The target was a helix-hairpin-helix DNA-binding motif class 1 domain-containing protein from Balneolaceae.

Target sequence: MEVPKETASETEAEEVEPVSDIININTASLQQLQKLDGIGPAYAQRILDYREANDGFDSIDELVNVKGIGEKRLENIRPYIKLED

Starting antibody Fv, numbered sequentially along each chain: VH: QVQLVQSGAEVKKPGASVKVSCKASGYTFRAYVMHWVRQAPGQRLEWMGWIIPNDGHARYSQKFQDRVTITRDTSTTTAYMELSSLRSEDTAVYYCALINHDFDTATLSIWGQGTMVTVSS VL: DIVMTQSPDSLAVSLGERATINCKSSQSLLWKSYGMNALAWYQQKPGQPPNLLIYWASKLKSGVPDRFSGSGSGTDFTLTISSLQAEDVAVYYCHQTYKTPYTFGGGTKVEIK

All structures and effects described here were computed, and none was measured in an experiment.

## Round 1

VL W31Q with VL K99D was predicted to bind far more weakly than the starting design, which remained the baseline. Trp31 in CDR-L1 had rested against target Tyr50, and Lys99 in CDR-L3 against Ala53 of the same helix. The variant could not be placed reliably on the target. Losing the aromatic surface or bringing a carboxylate near an acidic protein could each have been responsible.

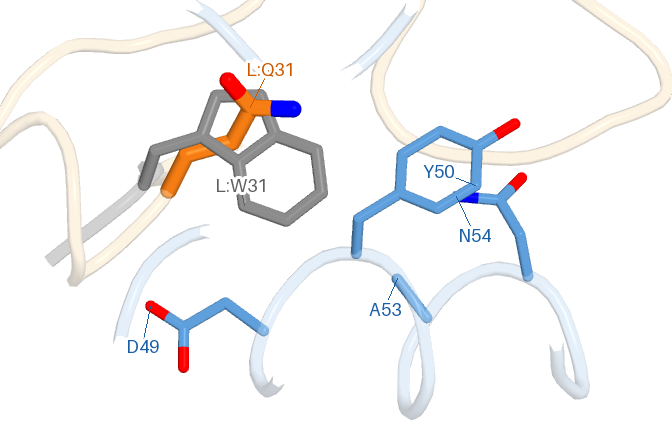
VL W31Q is overlaid on the baseline pose near target Asp49, Tyr50, Ala53 and Asn54, with the old side chain gray, the new one orange and the target blue. Here and below, any dashes link polar atoms that lie close in one sampled model; only those that persist from model to model count as bonds in the text.

## Round 2

The predicted effect of VH R30K plus VL S33R was strongly negative, and both were dropped. Arg30 in CDR-H1 had formed a salt bridge with target Glu71, while Ser33 in CDR-L1 had lain against target Gln45 and Arg46 and hydrogen-bonded to Asp49. No trustworthy pose emerged. An arginine at VL 33 may have been crowded and repelled by Arg46, and lysine may have paired less well with Glu71.

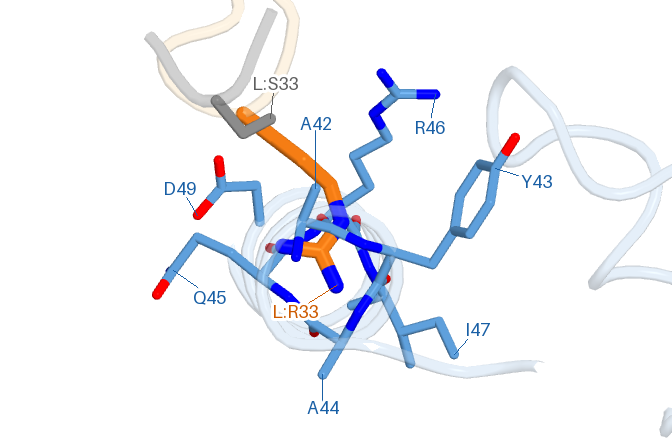
VL S33R is overlaid on the baseline pose near target Gln45, Arg46 and Asp49.

## Round 3

VH H101N and VH A106M, both in CDR-H3, together outperformed the baseline in silico and were carried forward. His101 had only grazed target Lys67, and Asn101 made no consistent contact in this model. Ala106 had been out of contact, whereas the longer Met106 reached target Asn65. VH Asp104 also settled against Lys67. A closer fit along this stretch of the target was a plausible explanation, though neither change was tested alone.

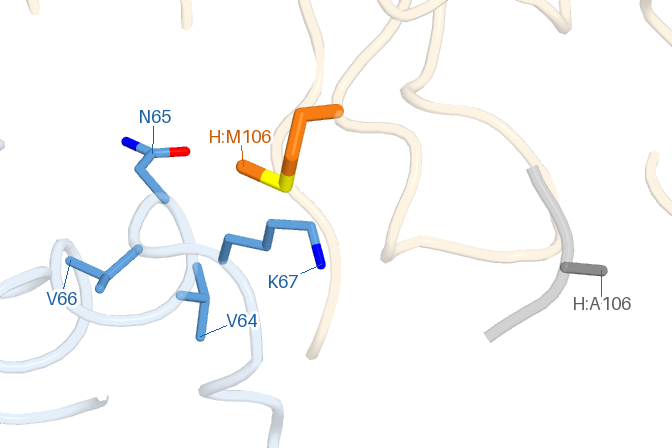
VH A106M is shown near target Asn65 and Lys67, with the old binder overlaid on the new pose.

## Round 4

VL K32S with VL M36E left predicted binding about the same, and the baseline was retained. In CDR-L1, neither lysine nor serine at position 32 engaged the target steadily. Met36 had brushed target Lys67, but Glu36 did not pair with it despite the opposite charge. VH Asp104 lost its contact with Lys67, at little apparent cost.

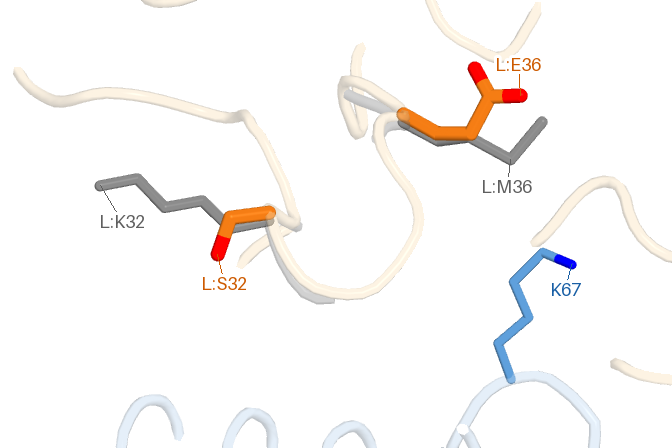
VL M36E and VL K32S are shown with target Lys67.

## Round 5

VH R30K combined with VL Y34R was expected to hurt greatly and was not kept. The pair altered the salt bridge from VH Arg30 to target Glu71 and removed the CDR-L1 tyrosine that had lain against target Arg46 and Lys67. The binding mode became uncertain. Repulsion between the new arginine and those basic residues was one likely cause, but R30K could also have contributed.

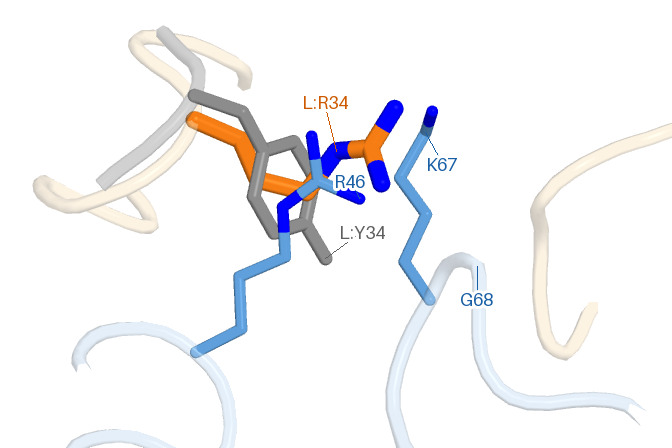
VL Y34R is overlaid on the baseline pose near target Arg46, Lys67 and Gly68.

## Round 6

VH R30K, VH N54D and VL S33V together underperformed the baseline by a wide margin in silico and were discarded. No dependable pose was found. Asn54 in CDR-H2 had hydrogen-bonded to target Asp61, so aspartate would have set like charges side by side. Valine lacked the hydroxyl that Ser33 could offer target Asp49. R30K had now appeared in three heavy predicted losses, which made it suspect without isolating it.

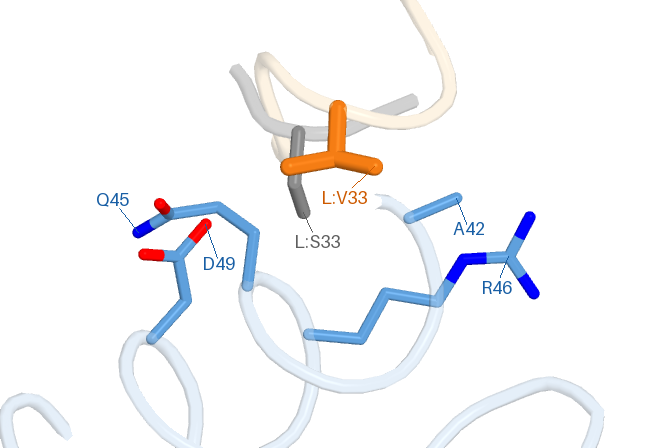
VL S33V is overlaid on the baseline pose near target Ala42, Gln45, Arg46 and Asp49.

## Round 7

VH R59H plus VL S33F was predicted to weaken binding sharply, so the baseline stood. Arg59 in CDR-H2 had bridged to target Asp58 and Glu62 and hydrogen-bonded to the backbone of target Asn54 and Gly56. A shorter, mostly neutral histidine was unlikely to reproduce that network, and phenylalanine may have been too bulky against the helix bearing Gln45 and Arg46. The modelled complex was too uncertain to inspect for new contacts.

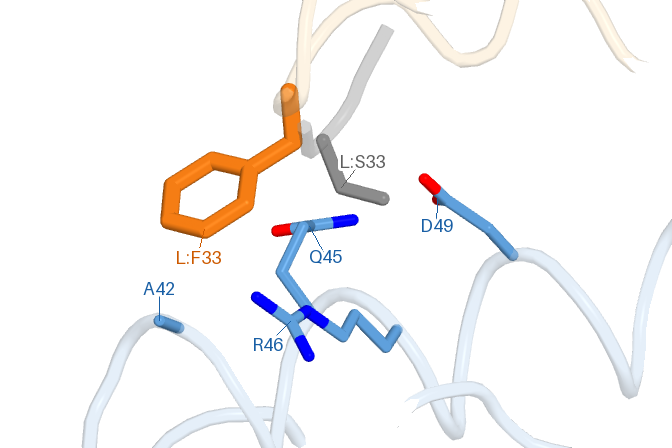
VL S33F is overlaid on the baseline pose near target Ala42, Gln45, Arg46 and Asp49.

## Round 8

For VH I99K, VL M36E and VL T100V, the predicted effect was positive, and all three entered the baseline. In CDR-H3, Ile99 had made no steady contact, but lysine hydrogen-bonded to target Asn65. VL Glu36 again gave up methionine's light touch on target Lys67 without replacing it. Val100 in CDR-L3 kept threonine's hydrogen bond to target Asn54, which ran through the binder's backbone. The new lysine contact was the most visible gain, although its share could not be separated.

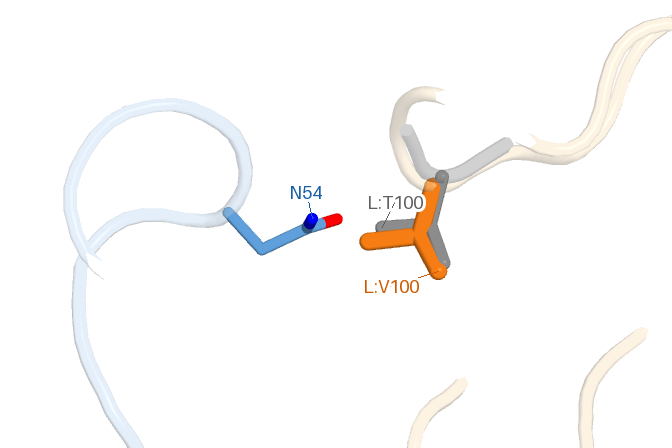
VL T100V is shown beside target Asn54.

## Round 9

VL K32S with VL S33A was predicted to bind more weakly and was set aside. Ser32 skimmed target Asp49, where lysine had made no steady contact. Ala33 kept the contact with target Gln45, added Arg46, and bonded to Asp49 through the backbone. VH Asp104 lost a salt bridge that it made with target Lys67 in the current baseline. That loss, or removal of the Ser33 hydroxyl, may have explained the decline.

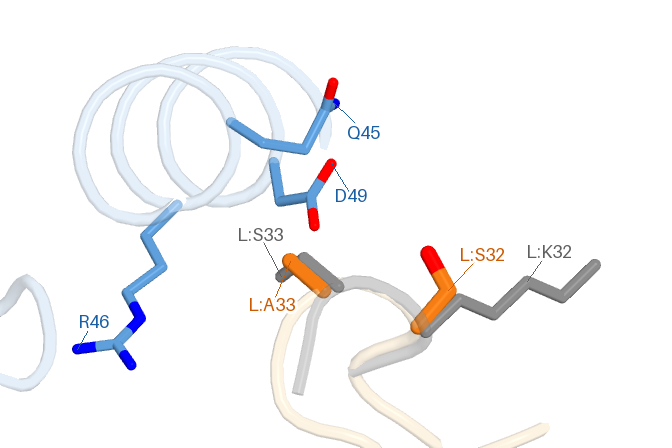
VL S33A and VL K32S are shown near target Gln45, Arg46 and Asp49.

## Round 10

VL S33A with VL Y34D was predicted to strengthen binding, and this variant became the baseline. Ala33 made the same contacts as in round 9. Tyr34 had simply leaned on target Arg46 and Lys67, whereas Asp34 formed a salt bridge with Arg46. Neighbouring residues also engaged: VL Lys32 gained a backbone hydrogen bond to target Asp49 and a salt bridge with Glu52, and VL Glu36 paired with Lys67. Better charge matching across CDR-L1 probably underlay the gain, and the contrast with round 9 suggested that S33A depended on its neighbours.

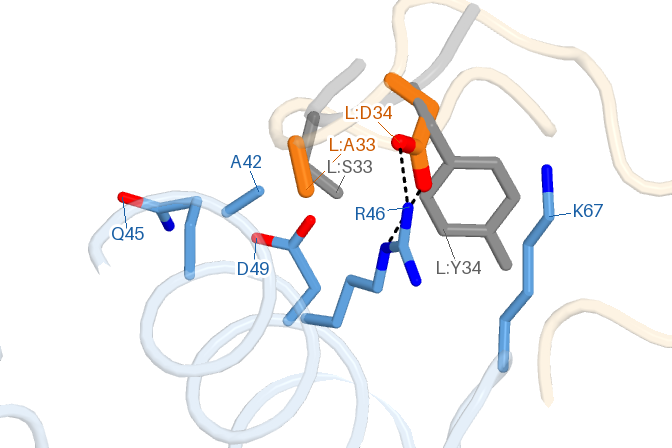
VL S33A and VL Y34D are shown near target Gln45, Arg46, Asp49 and Lys67.

## Round 11

The predicted effect of VH A31G, VL K32S and VL T97N was roughly neutral, and none was adopted. Glycine in CDR-H1 retained only a trace of Ala31's contact with target Glu71. Ser32 preserved the backbone bond to target Asp49 but lost the salt bridge with Glu52, which therefore seemed dispensable. Position 97 in CDR-L3 had no steady contact with either side chain.

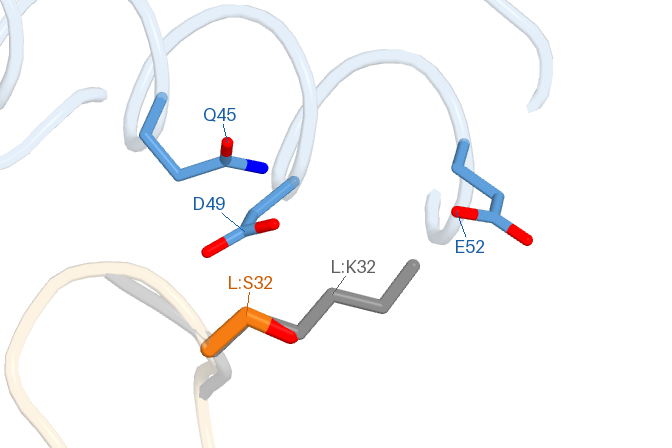
VL K32S is shown near target Gln45, Asp49 and Glu52.

## Round 12

VH A31G paired with VH D55S underperformed in silico, leaving the baseline unchanged. Gly31 again loosened the contact with target Glu71. Asp55 in CDR-H2 had hydrogen-bonded to target Ser59 while sitting close to the like charge of Asp61. Serine stayed against Asp61 but lost that bond. Contacts from VH Asn54 to target Asp61 and from VL Lys99 to target Ala53 also lapsed. Since A31G had been tolerated in round 11, D55S was the likelier cause, implying that the hydrogen bond outweighed the repulsion.

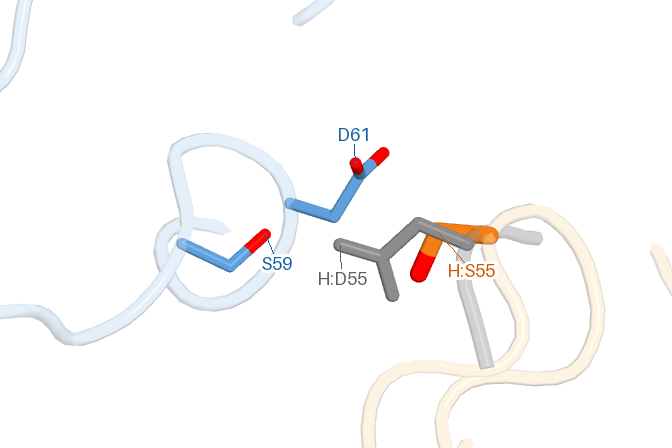
VH D55S is shown beside target Ser59 and Asp61.

## Round 13

VH V33A and VL D34W together were expected to hurt substantially and were rejected. Val33 in CDR-H1 had lightly touched target Val64 and Asn65, which alanine no longer reached. Trp34 spread over target Arg46, Val66 and Lys67 but gave up the salt bridge with Arg46. VL Lys32 lost its bonds to target Asp49 and Glu52, and VL Ala33 left Arg46. The large ring appeared to disturb the polar contacts of CDR-L1.

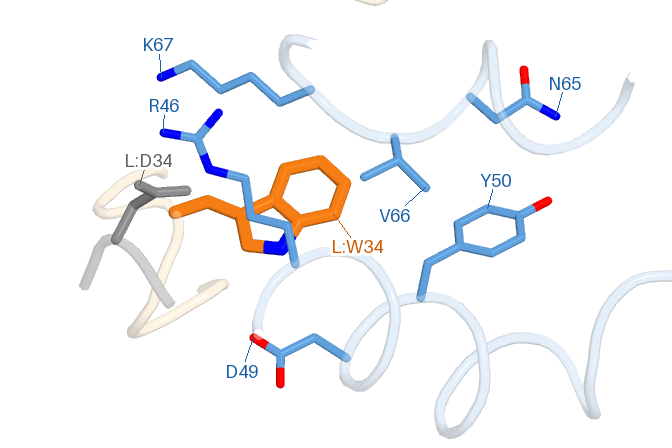
VL D34W is shown near target Arg46, Val66 and Lys67.

## Round 14

With VH R59F and VL K32V, the design was predicted to bind much more weakly, and neither change was kept. Phe59 made no lasting contact, forfeiting arginine's salt bridges with target Asp58 and Glu62 and its bonds to the target backbone. Val32 kept the backbone bond to target Asp49 and lost Glu52, much as serine had done harmlessly in round 11. This pointed to R59F as the main cause. A new contact between VH Trp50 and target Asn65 did not compensate.

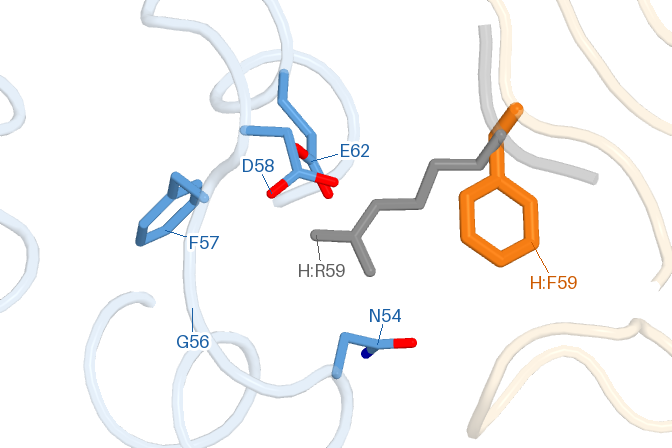
VH R59F is shown near target Asn54, Gly56, Asp58 and Glu62.

## Round 15

A large negative effect was predicted for VH I52P with VL K32S, and the baseline was kept. Ile52 in CDR-H2 had covered target Asp61 and Glu62, while proline reached only Asp61. Ser32 still hydrogen-bonded to target Asp49 but lost Glu52. VH Pro53 and Asn54 gained contacts with target Asp61, and VH Arg59 with Asp58. However, VH Asp55 and His57 slipped off Asp61 and Asp58, respectively, and the bridge from VH Arg30 to Glu71 broke. Given the earlier tolerance of K32S, proline had probably reshaped the loop.

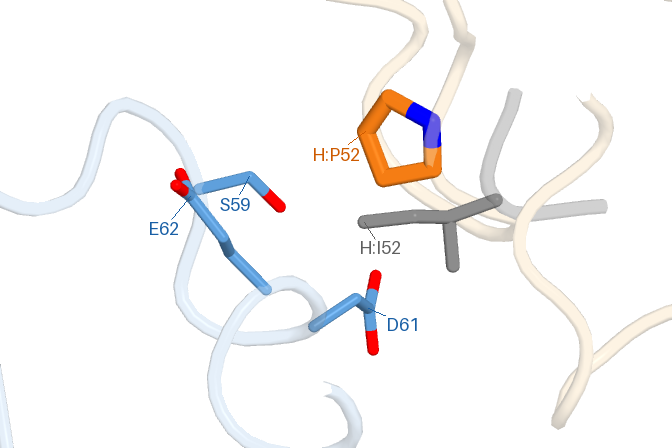
VH I52P is shown near target Ser59, Asp61 and Glu62.

## Round 16

VH A31V plus VH D55I underperformed badly in silico and was not carried forward. Val31 lay against target Glu71, as alanine had. Ile55 stayed against target Asp61 but could not hydrogen-bond to Ser59. VL Asp34 gained a salt bridge with target Lys67, yet VH Asn54 no longer nestled against Asp61, and VL Tyr98 lost its backbone bond to target Asn54. As in round 12, losing the Ser59 bond seemed costly, although A31V could not be cleared.

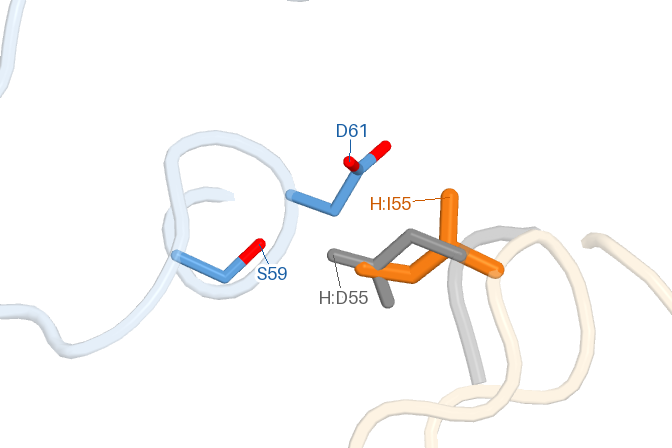
VH D55I is shown beside target Ser59 and Asp61.

## Round 17

VH I52K with VL K99Y was predicted to weaken binding severely, and the baseline stayed in place. Ile52 had rested on target Asp61 and Glu62, and VL Lys99 on target Ala53. Although lysine complemented those acids in charge, the variant yielded no credible pose. The site may have needed isoleucine's compact, branched shape, or tyrosine may have fitted poorly beside Ala53.

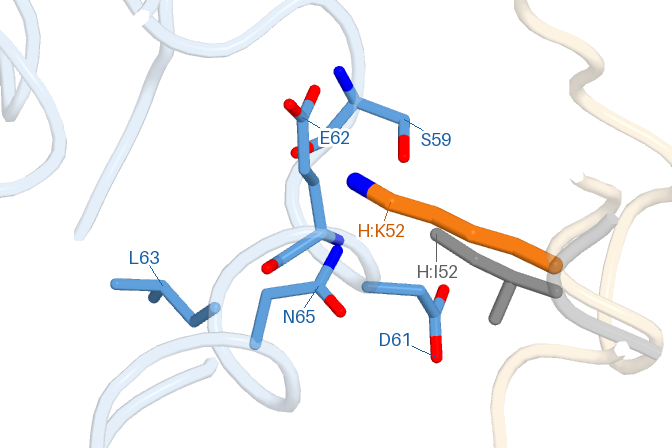
VH I52K is overlaid on the baseline pose near target Ser59, Asp61 and Glu62.

## What the predictions favored

The best design came from round 10 and carried VH I99K, H101N and A106M with VL S33A, Y34D, M36E and T100V. It far outperformed the start in silico, with a confidently modelled interface.

Final sequence: VH: QVQLVQSGAEVKKPGASVKVSCKASGYTFRAYVMHWVRQAPGQRLEWMGWIIPNDGHARYSQKFQDRVTITRDTSTTTAYMELSSLRSEDTAVYYCALKNNDFDTMTLSIWGQGTMVTVSS VL: DIVMTQSPDSLAVSLGERATINCKSSQSLLWKADGENALAWYQQKPGQPPNLLIYWASKLKSGVPDRFSGSGSGTDFTLTISSLQAEDVAVYYCHQTYKVPYTFGGGTKVEIK

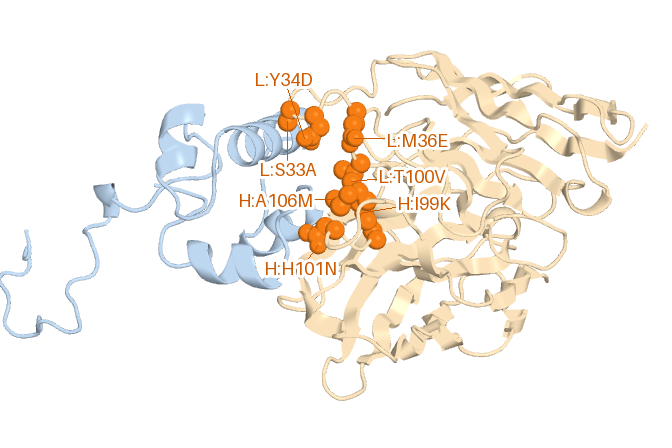
The final complex is shown with the target pale blue, the binder pale orange and the side chains that differ from the start as orange spheres.

In this model, VH Asn101 hydrogen-bonded to the backbone of target Val64 and Ile69, and VH Met106 lay against Lys67. The bond from VH Lys99 to target Asn65 was no longer evident.

The predictions favored matching the target's charges patch by patch. Its acidic region around Asp58, Asp61 and Glu62 was best served by arginine at VH 59, hydrophobic support from VH Trp50 and Ile52, and hydrogen bonds from VH Asn54 to Asp61 and VH Asp55 to Ser59. Arginine at VH 30 paired with target Glu71. The target's basic Arg46 and Lys67 suited acids at VL 34 and 36, with VL Trp56 also against Lys67. The helix from Gln45 to Asn54 suited a small residue at VL 33, tryptophan at VL 31, and backbone hydrogen bonds from VL 32, 33, 98 and 100.

The predictions argued against bulky residues at VL 33, arginine or tryptophan at VL 34, proline or lysine at VH 52, and replacing VH Arg30, Asp55 or Arg59. Because every round combined changes, these cautions remained inferences about the individual positions.